Scientist: The target is the crossover junction endodeoxyribonuclease RuvC from Phycisphaerae.

Target sequence: MRVLGIDPGLRLTGFGCVEGGTEPMSPPEFVDAGVVRLAPGSGPTPSVPTRLGELERDLTEIIKQNQPELIAIEALFSHPDHPFTAVQMAHARGVILLVAHRSGASIVELPPADVKRALTGSGQAKKGQIQASVARILGMNEVPKPADIADALAIAIAARWQALLPAGIRRPGVYDRPRC

Starting minibinder: MSEEDKENLEAILRILKKYAKRNGIPVPPDADLEEIKKAFKPFPNFPMAQDLMNIGEEYLKKQ

Structure prediction before any mutation:
Amino acid sequence: MRVLGIDPGLRLTGFGCVEGGTEPMSPPEFVDAGVVRLAPGSGPTPSVPTRLGELERDLTEIIKQNQPELIAIEALFSHPDHPFTAVQMAHARGVILLVAHRSGASIVELPPADVKRALTGSGQAKKGQIQASVARILGMNEVPKPADIADALAIAIAARWQALLPAGIRRPGVYDRPRC
Amino acid sequence: MSEEDKENLEAILRILKKYAKRNGIPVPPDADLEEIKKAFKPFPNFPMAQDLMNIGEEYLKKQ
């Protein structure tokens, strides 16, 4: 099973691809990883429509190159500190979901706590613990940099872990819970 | 506990025992969840096993 994880960001979007066997708890192997730079490190930040267009083109190519069966994205927080930033993040996520849908891959959104549990055994793990676990699980000598790559790989590992479980054992996603 | 919940817990135990065997962690063939947790306790670098054990505990806490 080949899984592409995407860590959306307004300036950088990270991606990480892993694959492995179909047995529960079978080890994942590194396939590919990188960033889509939506804003340059210097000079004026491009418009939101321009950045979304670049995201669409680059993700389409990344998906074509990796041929994932499953595409995973982390679910949004329920309590954003900056509502304007949350709206702009939702634009990027909309493009990601559209490109993923067009590819024919299965799509999953993982609660951040589920990513933490899969990578560390605790839903309250710190970012550094998750990133160190990515390196250990994938047999890397160092934590991948920039951090957006490590975070995207963590999403991919967690999504593959959940997808390999029998359906009755999987934890429901945040968006799958009843609202009543 | 429903019949479906019992089946899911049995599947969890089966997966954990197979994983323990692959990693050289001795677990009795008839181990329950508590015995499996004890067997993994000295080995903190198995986060997916820990997550699955936590899921199993949620089934045992039902009713």
């Amino acid at each position: 099973m080949r899984v592409l994880g995407i860590d959306p960001g307004l300036r950088l979007t990270g991606f990480g691809c892993v694959e492995g066997g179909t047995e529960p708890m079978s080890p994942p192997e590194f396939v590919d990883a990188g960033v889509v730079r939506l804003a340059p490190g210097s000079g004026p930040t491009p418009s939101v429509p321009t950045r979304l267009g670049e995201l669409e083109r680059d993700l389409t190519e990344i998906i074509k190159q990796n041929q994932p069966e499953l595409i995973a994205i982390e679910a949004l927080f329920s309590h954003p500190d900056h509502p304007f930033t949350a709206v702009q993040m939702a634009h990027a996520r909309g493009v990601i979901l559209l490109v993923a849908h067009r590819s024919g891959a299965s799509i999953v959104e993982l609660p951040p706590a589920d990513v933490k549990r899969a990578l560390t055994g605790s839903g309250q793990a710190k970012k550094g613990q998750i990133q160190a676990s990515v390196a250990r699980i994938l047999g890397m000598n160092e934590v991948p940099k920039p951090a957006d790559i490590a975070d995207a790989l963590a999403i991919a590992i967690a999504a593959r872990w959940q997808a390999l479980l029998p359906a009755g054992i999987r934890r429901p996603g945040v968006y799958d819970r009843p609202r009543c | 506990m429903s019949e479906e919940d019992k089946e899911n817990l049995e599947a969890i135990l089966r997966i954990l025992k197979k994983y323990a065997k692959r990693n050289g962690i001795p677990v009795p063939p008839d181990a329950d969840l508590e015995e499996i947790k004890k067997a993994f306790k000295p080995f903190p670098n198995f986060p997916m096993a820990q997550d699955l054990m936590n899921i199993g505990e949620e089934y045992l806490k039902k009713q």

All structures and binding effects here are computed, not measured.

What does D51A/N54W/Q63N do to the binder?

Colleague: Predicted affinity is much higher, and this variant becomes the template. In the binder's third helix, D51 hydrogen-bonds to target W161 and forms a salt bridge with target R171. Alanine gives up both bonds and sits against target R117 and W161. The binder's N54 only grazes the target, whereas tryptophan lies against R117. An aromatic ring pairs well with arginine's flat end, so this patch may prefer packing to polar bonds. Position 63 makes no lasting contact, though the three effects can't be separated.

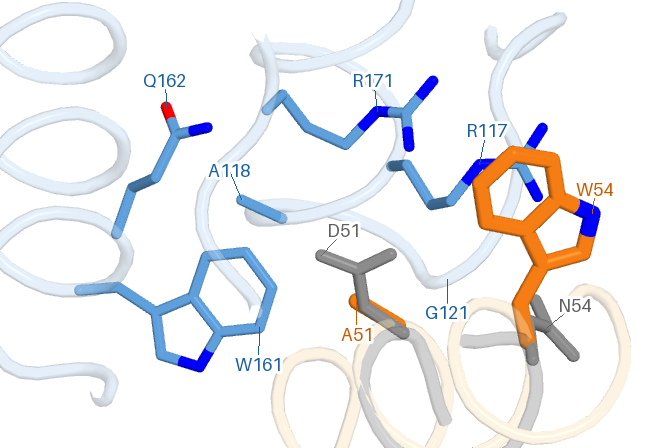
D51A/N54W near target R117, W161 and R171, with old side chains gray, new ones orange and target residues blue. Each close-up shows one of several predicted models, with close polar atoms joined by dashes; the text follows the consensus of the predictions, so the two can differ.

Scientist: On that template, how does I15W/P47Y/Q50Y/W54I fare?

Colleague: It is a large predicted loss, with no reliable bound structure. In the template, first-helix I15 touches target P24 and P166, while third-helix P47 and Q50 cover the target's L119 to G121 stretch. Three bulky aromatics may crowd those sites, and W54I also takes the ring away from target R117.

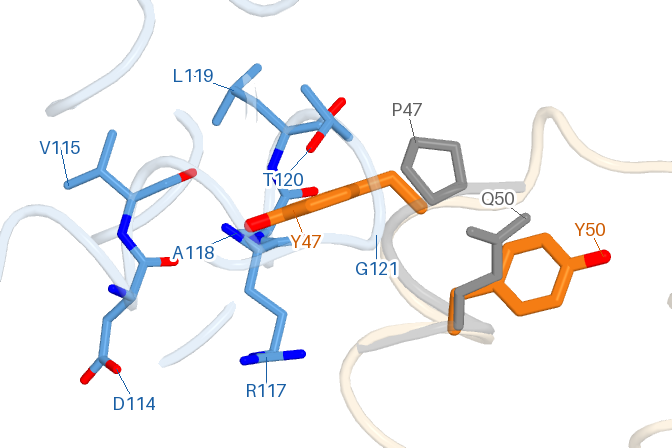
P47Y/Q50Y laid onto the template's pose, beside target L119, T120 and G121.

Scientist: What about R22A/M48L/I55V?

Colleague: That is expected to hurt. Alanine removes the hydrogen bond from binder R22 to the backbone of target M25. Leucine at 48 keeps methionine's contacts with target M25 and W161 and adds A118, while position 55 stays at the fringe. The missing hydrogen bond might matter, but the added packing leaves the cause unclear.

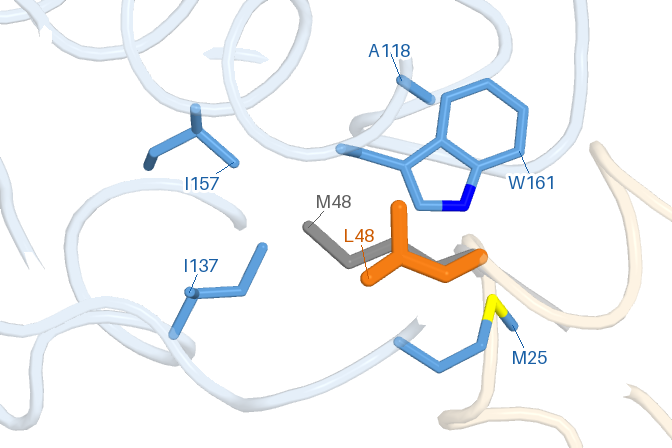
M48L among target M25, A118 and W161.

Scientist: And K18R/M48E?

Colleague: Predicted affinity is much lower. Arginine at binder position 18 preserves the salt bridge to target E23. Glutamate at 48 still touches target W161 but loses M25. I suspect the glutamate, since moving a charge out of water and into largely nonpolar surroundings is costly.

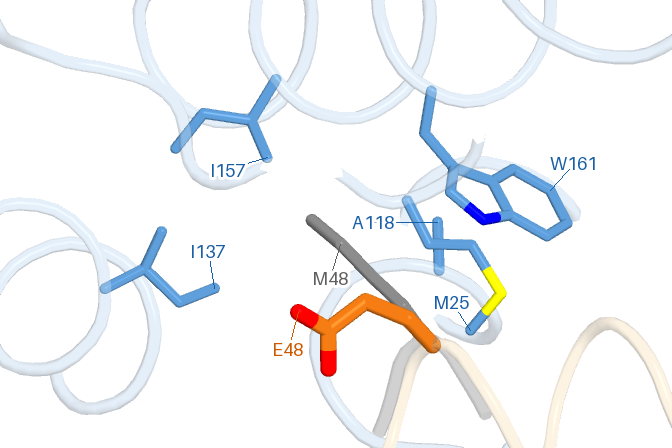
M48E with target M25, I137, I157 and W161.

Scientist: What happens with I15P/R22M/N45D/Y59R?

Colleague: It is computed to be strongly unfavorable, and the binder can't be placed with confidence. Proline at 15 may disrupt the first helix where it meets target P24 and P166. The variant also replaces R22 and Y59, which hydrogen-bond to the target backbone at M25 and G168, and adds a charge to the loop near target R136. Any of these could contribute.

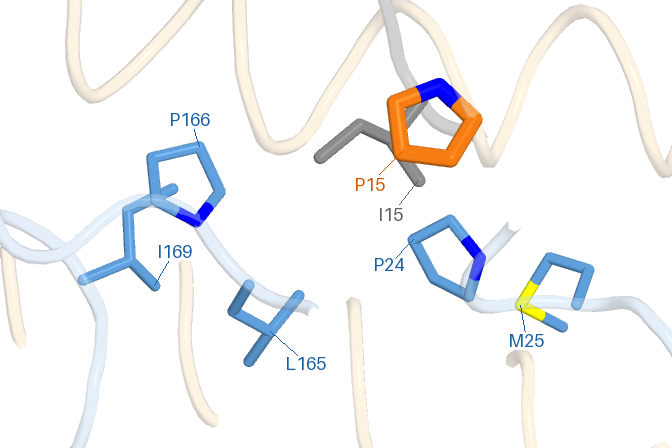
I15P beside target P24, M25 and P166.

Scientist: How does I15L/W54N compare with the template?

Colleague: It is predicted to diminish binding sharply, leaving no dependable pose. Leucine keeps position 15 hydrophobic but changes the shape offered to the target's prolines. Asparagine returns 54 to its starting residue, removing the ring from target R117. That is the bigger chemical change and plausibly the bigger cost.

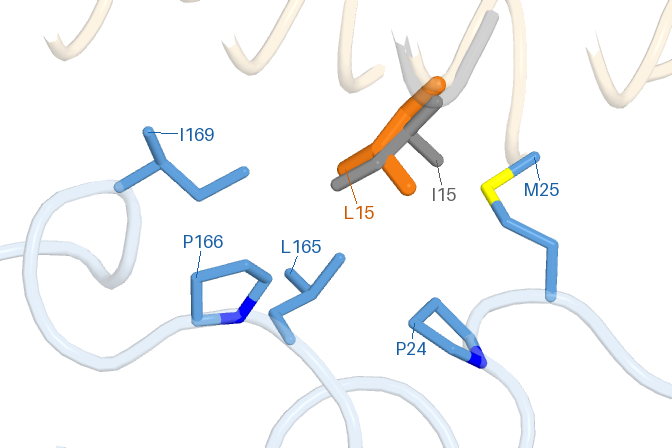
I15L near target P24, P166 and I169.

Scientist: What comes of D32S/M48Y/A51D/W54N?

Colleague: A large predicted loss, again without a trustworthy complex. Binder D32 is a loop residue with no stable target contact, so the third helix is the likelier source. There, 51 and 54 both revert to their polar starting residues, while tyrosine puts a rigid ring where flexible M48 fits against target M25 and W161.

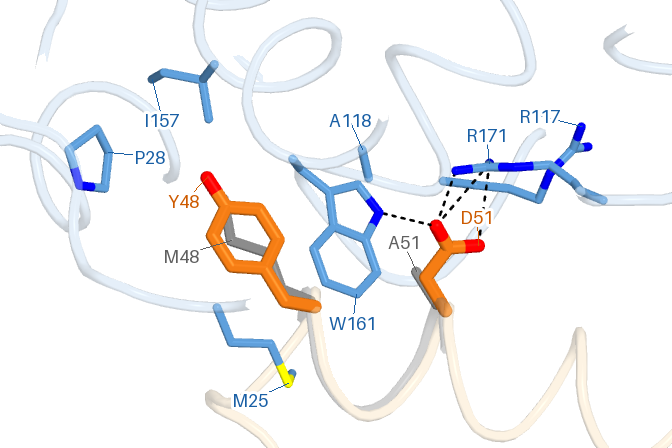
M48Y/A51D with target M25, R117, W161 and R171.

Scientist: And P47L/A51M/W54D/I55M?

Colleague: Predicted affinity is far lower. All four mutations lie on the third helix's binding face, and the new contacts are too uncertain to read. Longer side chains at 47 and 51 might hold the helix away from target L119 and W161, and aspartate lacks tryptophan's broad surface.

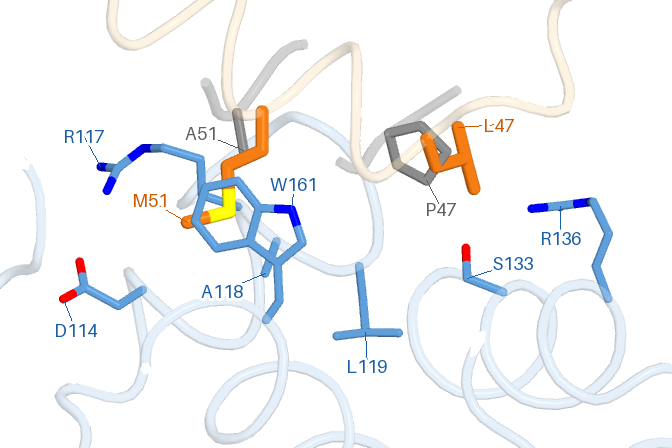
P47L/A51M near target R117, L119, R136 and W161.

Scientist: What does K18Y/W54D do?

Colleague: It is expected to hurt badly. Binder D54 forms a salt bridge with target R117 in place of the ring's packing. Y18 hydrogen-bonds to target E23 where lysine makes a salt bridge, and binder R22 loses its bond to the target backbone. An exposed charge pair competes with water, so it may be a poor substitute for covering R117, though the changes in the first helix could share the blame.

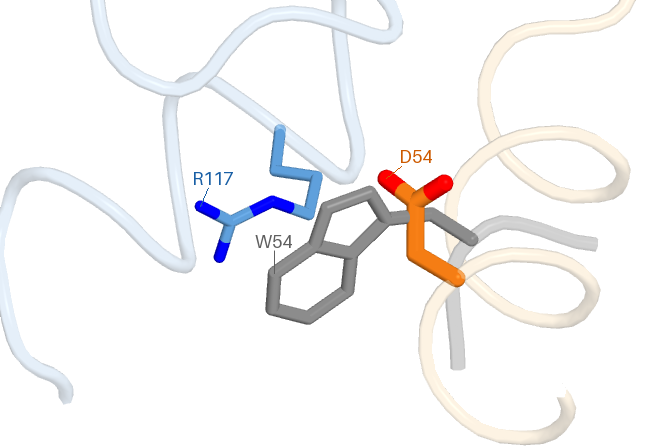
W54D beside target R117.

Scientist: How about N8V/M48F/Q50Y/W54N?

Colleague: That combination is computed to be highly unfavorable. Phenylalanine at 48 reaches further, adding target A118, I137 and I157. But valine at 8 can't keep asparagine's hydrogen bond to the backbone of target G168, and Y50 only brushes target G121. N54 bonds to the G121 backbone instead of covering R117, and binder R22's hydrogen bond disappears. Broader hydrophobic contact at one position evidently doesn't guarantee a predicted gain.

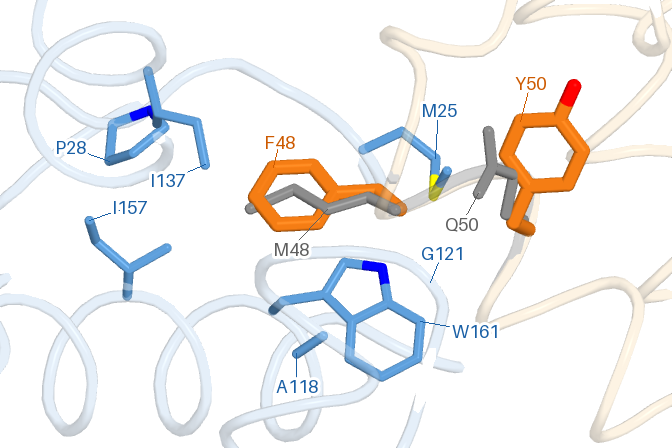
M48F/Q50Y with target A118, G121, I137 and I157.

Scientist: What is the result for Y19F/A51V?

Colleague: Much lower predicted affinity. Both positions keep their target partners: M25 for 19, and R117 and W161 for 51. Nearby, however, binder M48 leaves target M25 and Q50 leaves target G121, while I15 and P47 pick up contacts. Valine is branched and less suited to helices than alanine, so it may shift the third helix. Removing the hydroxyl at 19 could matter too.

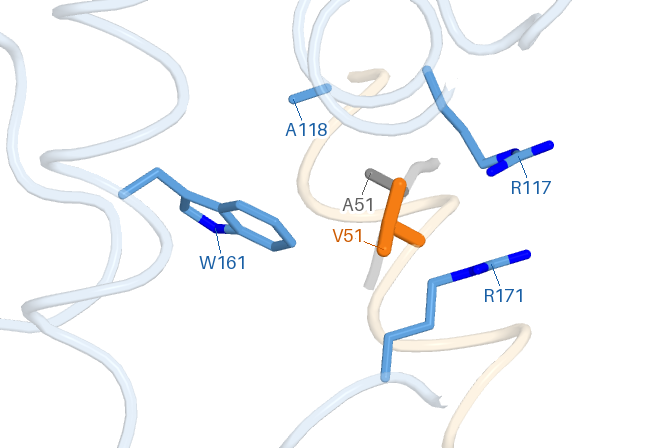
A51V near target R117, A118 and W161.

Scientist: And R22L/P47N?

Colleague: It is predicted to diminish binding greatly, and no convincing pose emerges. Leucine can't make R22's hydrogen bond to the backbone of target M25. P47 rests on target L119 and T120 near the start of the binder's third helix, and asparagine may fit that spot less well.

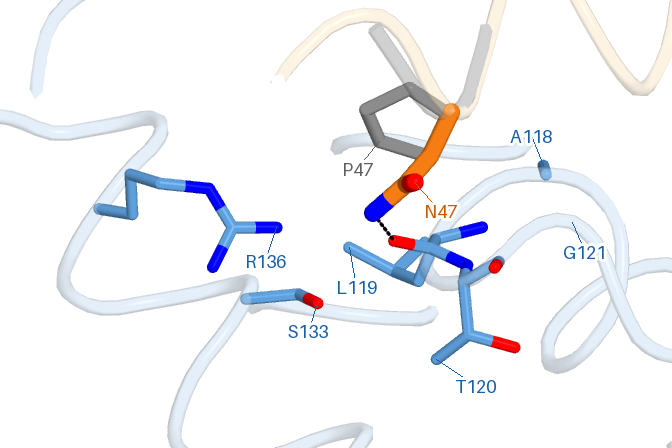
P47N beside target L119, T120 and R136.

Scientist: What happens with M48N/Y59I?

Colleague: It is a predicted gain, and this variant becomes the template. Asparagine at 48 touches target M25 and W161 just as methionine does, so a compact, neutral polar residue is acceptable there. Isoleucine at 59 gives up tyrosine's hydrogen bond to the backbone of target G168 and has no lasting contact, while binder I15 gains target M25. That last contact also appears in losing variants, so the contacts don't really explain the gain.

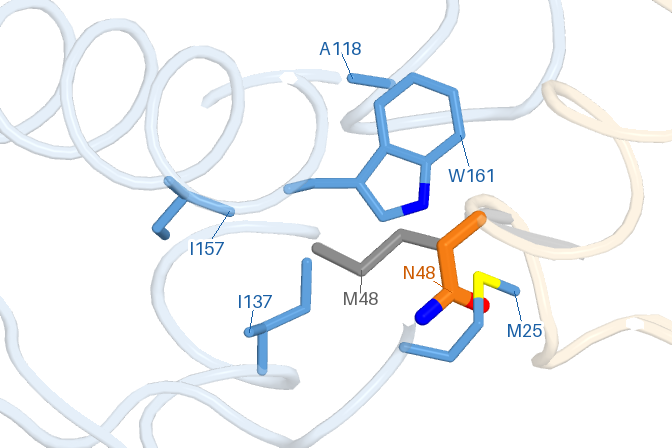
M48N among target M25, A118 and W161.

Scientist: From there, what does N8S/I12F/I15T/L52Y do?

Colleague: Predicted affinity is far lower, and the bound arrangement is uncertain. In the template, binder N8, I12 and I15 line up along target G168, I169 and P166, and binder L52 meets target M25 and L165. Rings at 12 and 52 may overfill this mostly nonpolar region, while serine and threonine offer it less surface.

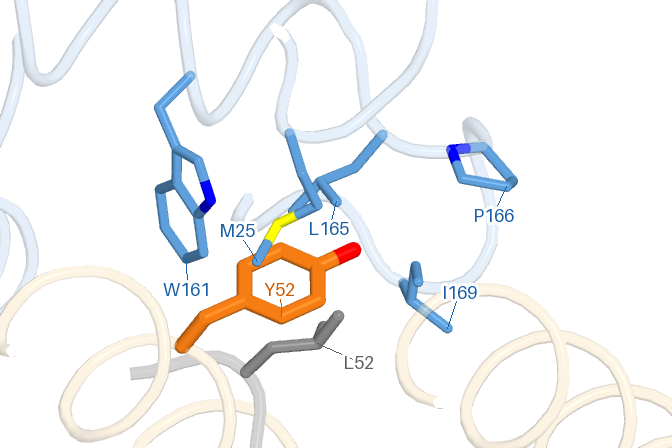
L52Y laid onto the template's pose, near target M25, W161 and L165.

Scientist: How does I12V/P28S/P47S/Q50H fare?

Colleague: It is predicted to boost binding, and all four mutations enter the template. Serine at 47 keeps proline's contacts with target L119 and T120 and adds hydrogen bonds to the L119 backbone and to R136. The backbone of binder N45 now bonds to R136 as well. V12 still touches target I169, S28 has no stable contact, H50 only skims target G121, and binder L52 loses target L165. The new polar network is the likeliest explanation, although P47S is never tested alone.

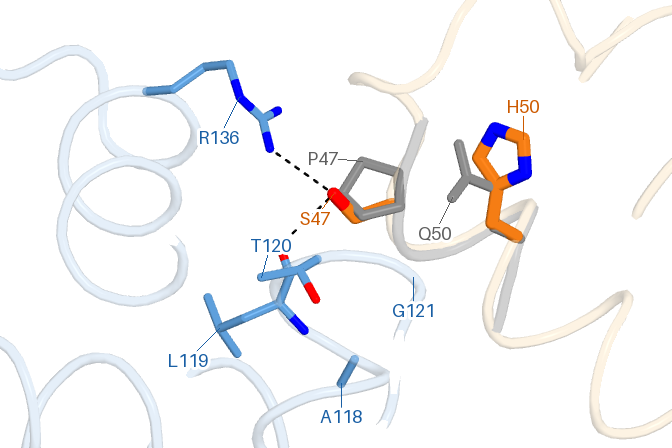
P47S/Q50H with target L119, T120, G121 and R136.

Scientist: What about R22Y/N45Q/H50Y/W54E?

Colleague: That is a large predicted loss. Glutamate at 54 forms a salt bridge with target R117, but it replaces a tryptophan that by now lies against both R117 and R171. Q45 lets go of target R136, and binder S47 also loses its bond to R136, gaining one to the backbone of target A118. Neither tyrosine makes much contact. Even with another salt bridge, from binder E58 to target R171, charge pairing doesn't seem to repay the lost ring and hydrogen bonds.

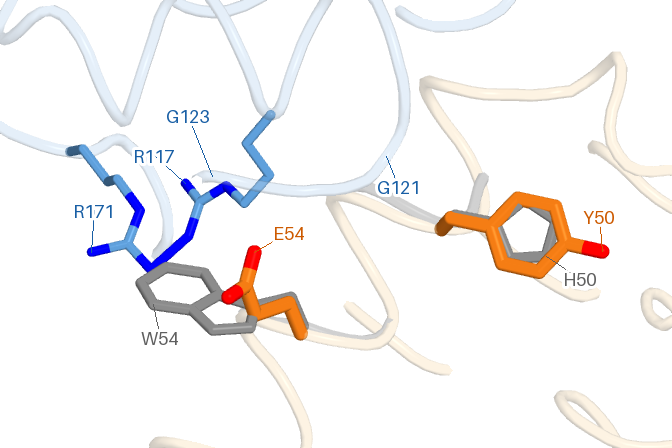
W54E/H50Y near target R117, G121 and R171.

Scientist: And Y19L/N48Y?

Colleague: It is expected to hurt severely, with no reliable pose to inspect. Binder Y19 and N48 both touch target M25, so this variant alters that contact from two helices at once. Leucine removes an aromatic face, and tyrosine at 48 may be too bulky beside target W161.

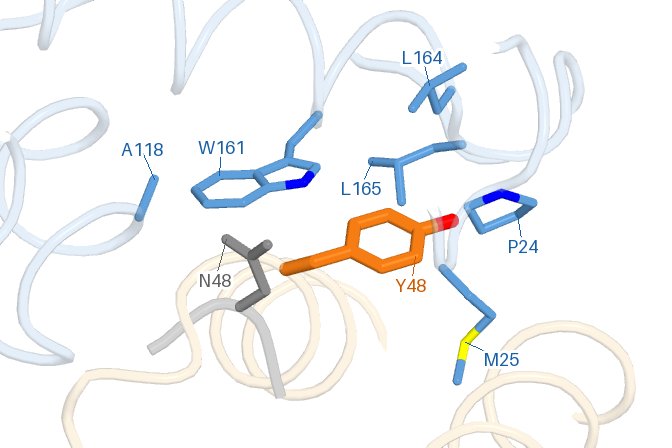
N48Y beside target M25, W161 and L165.

Scientist: Which design comes out best overall?

Colleague: The current template, whose predicted affinity is much higher than the starting binder's and whose interface is modelled with confidence. It carries I12V/P28S/P47S/M48N/Q50H/D51A/N54W/Y59I/Q63N.

Final sequence: MSEEDKENLEAVLRILKKYAKRNGIPVSPDADLEEIKKAFKPFPNFSNAHALMWIGEEILKKN

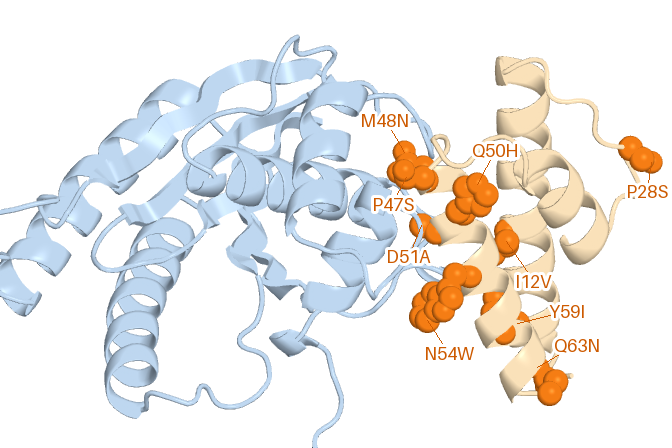
The final complex, with the target pale blue, the binder pale orange and side chains that differ from the start as orange spheres.

Scientist: So what does this target want from a binder?

Colleague: The mutations always come in groups, so each preference is an inference. On the binder's third helix, the predictions favor tryptophan at 54 against target R117 and R171, a small alanine at 51 against R117 and W161, and a compact, uncharged residue such as asparagine at 48, by target M25 and W161. They also favor serine at 47, hydrogen-bonding to target R136 and the L119 backbone, with binder N45 alongside.

On the first helix, they favor keeping N8 for the backbone of target G168, modest aliphatic residues at 12 and 15 for target I169, P24 and P166, a positive charge at 18 for target E23, and Y19, which joins binder L52 on target M25.

They argue against a charge or an aromatic ring at 48, anything larger than alanine at 51, bulky residues at 47 and proline within the first helix. Most consistently, every variant that replaces W54 is a large predicted loss, even when it gains a salt bridge to target R117.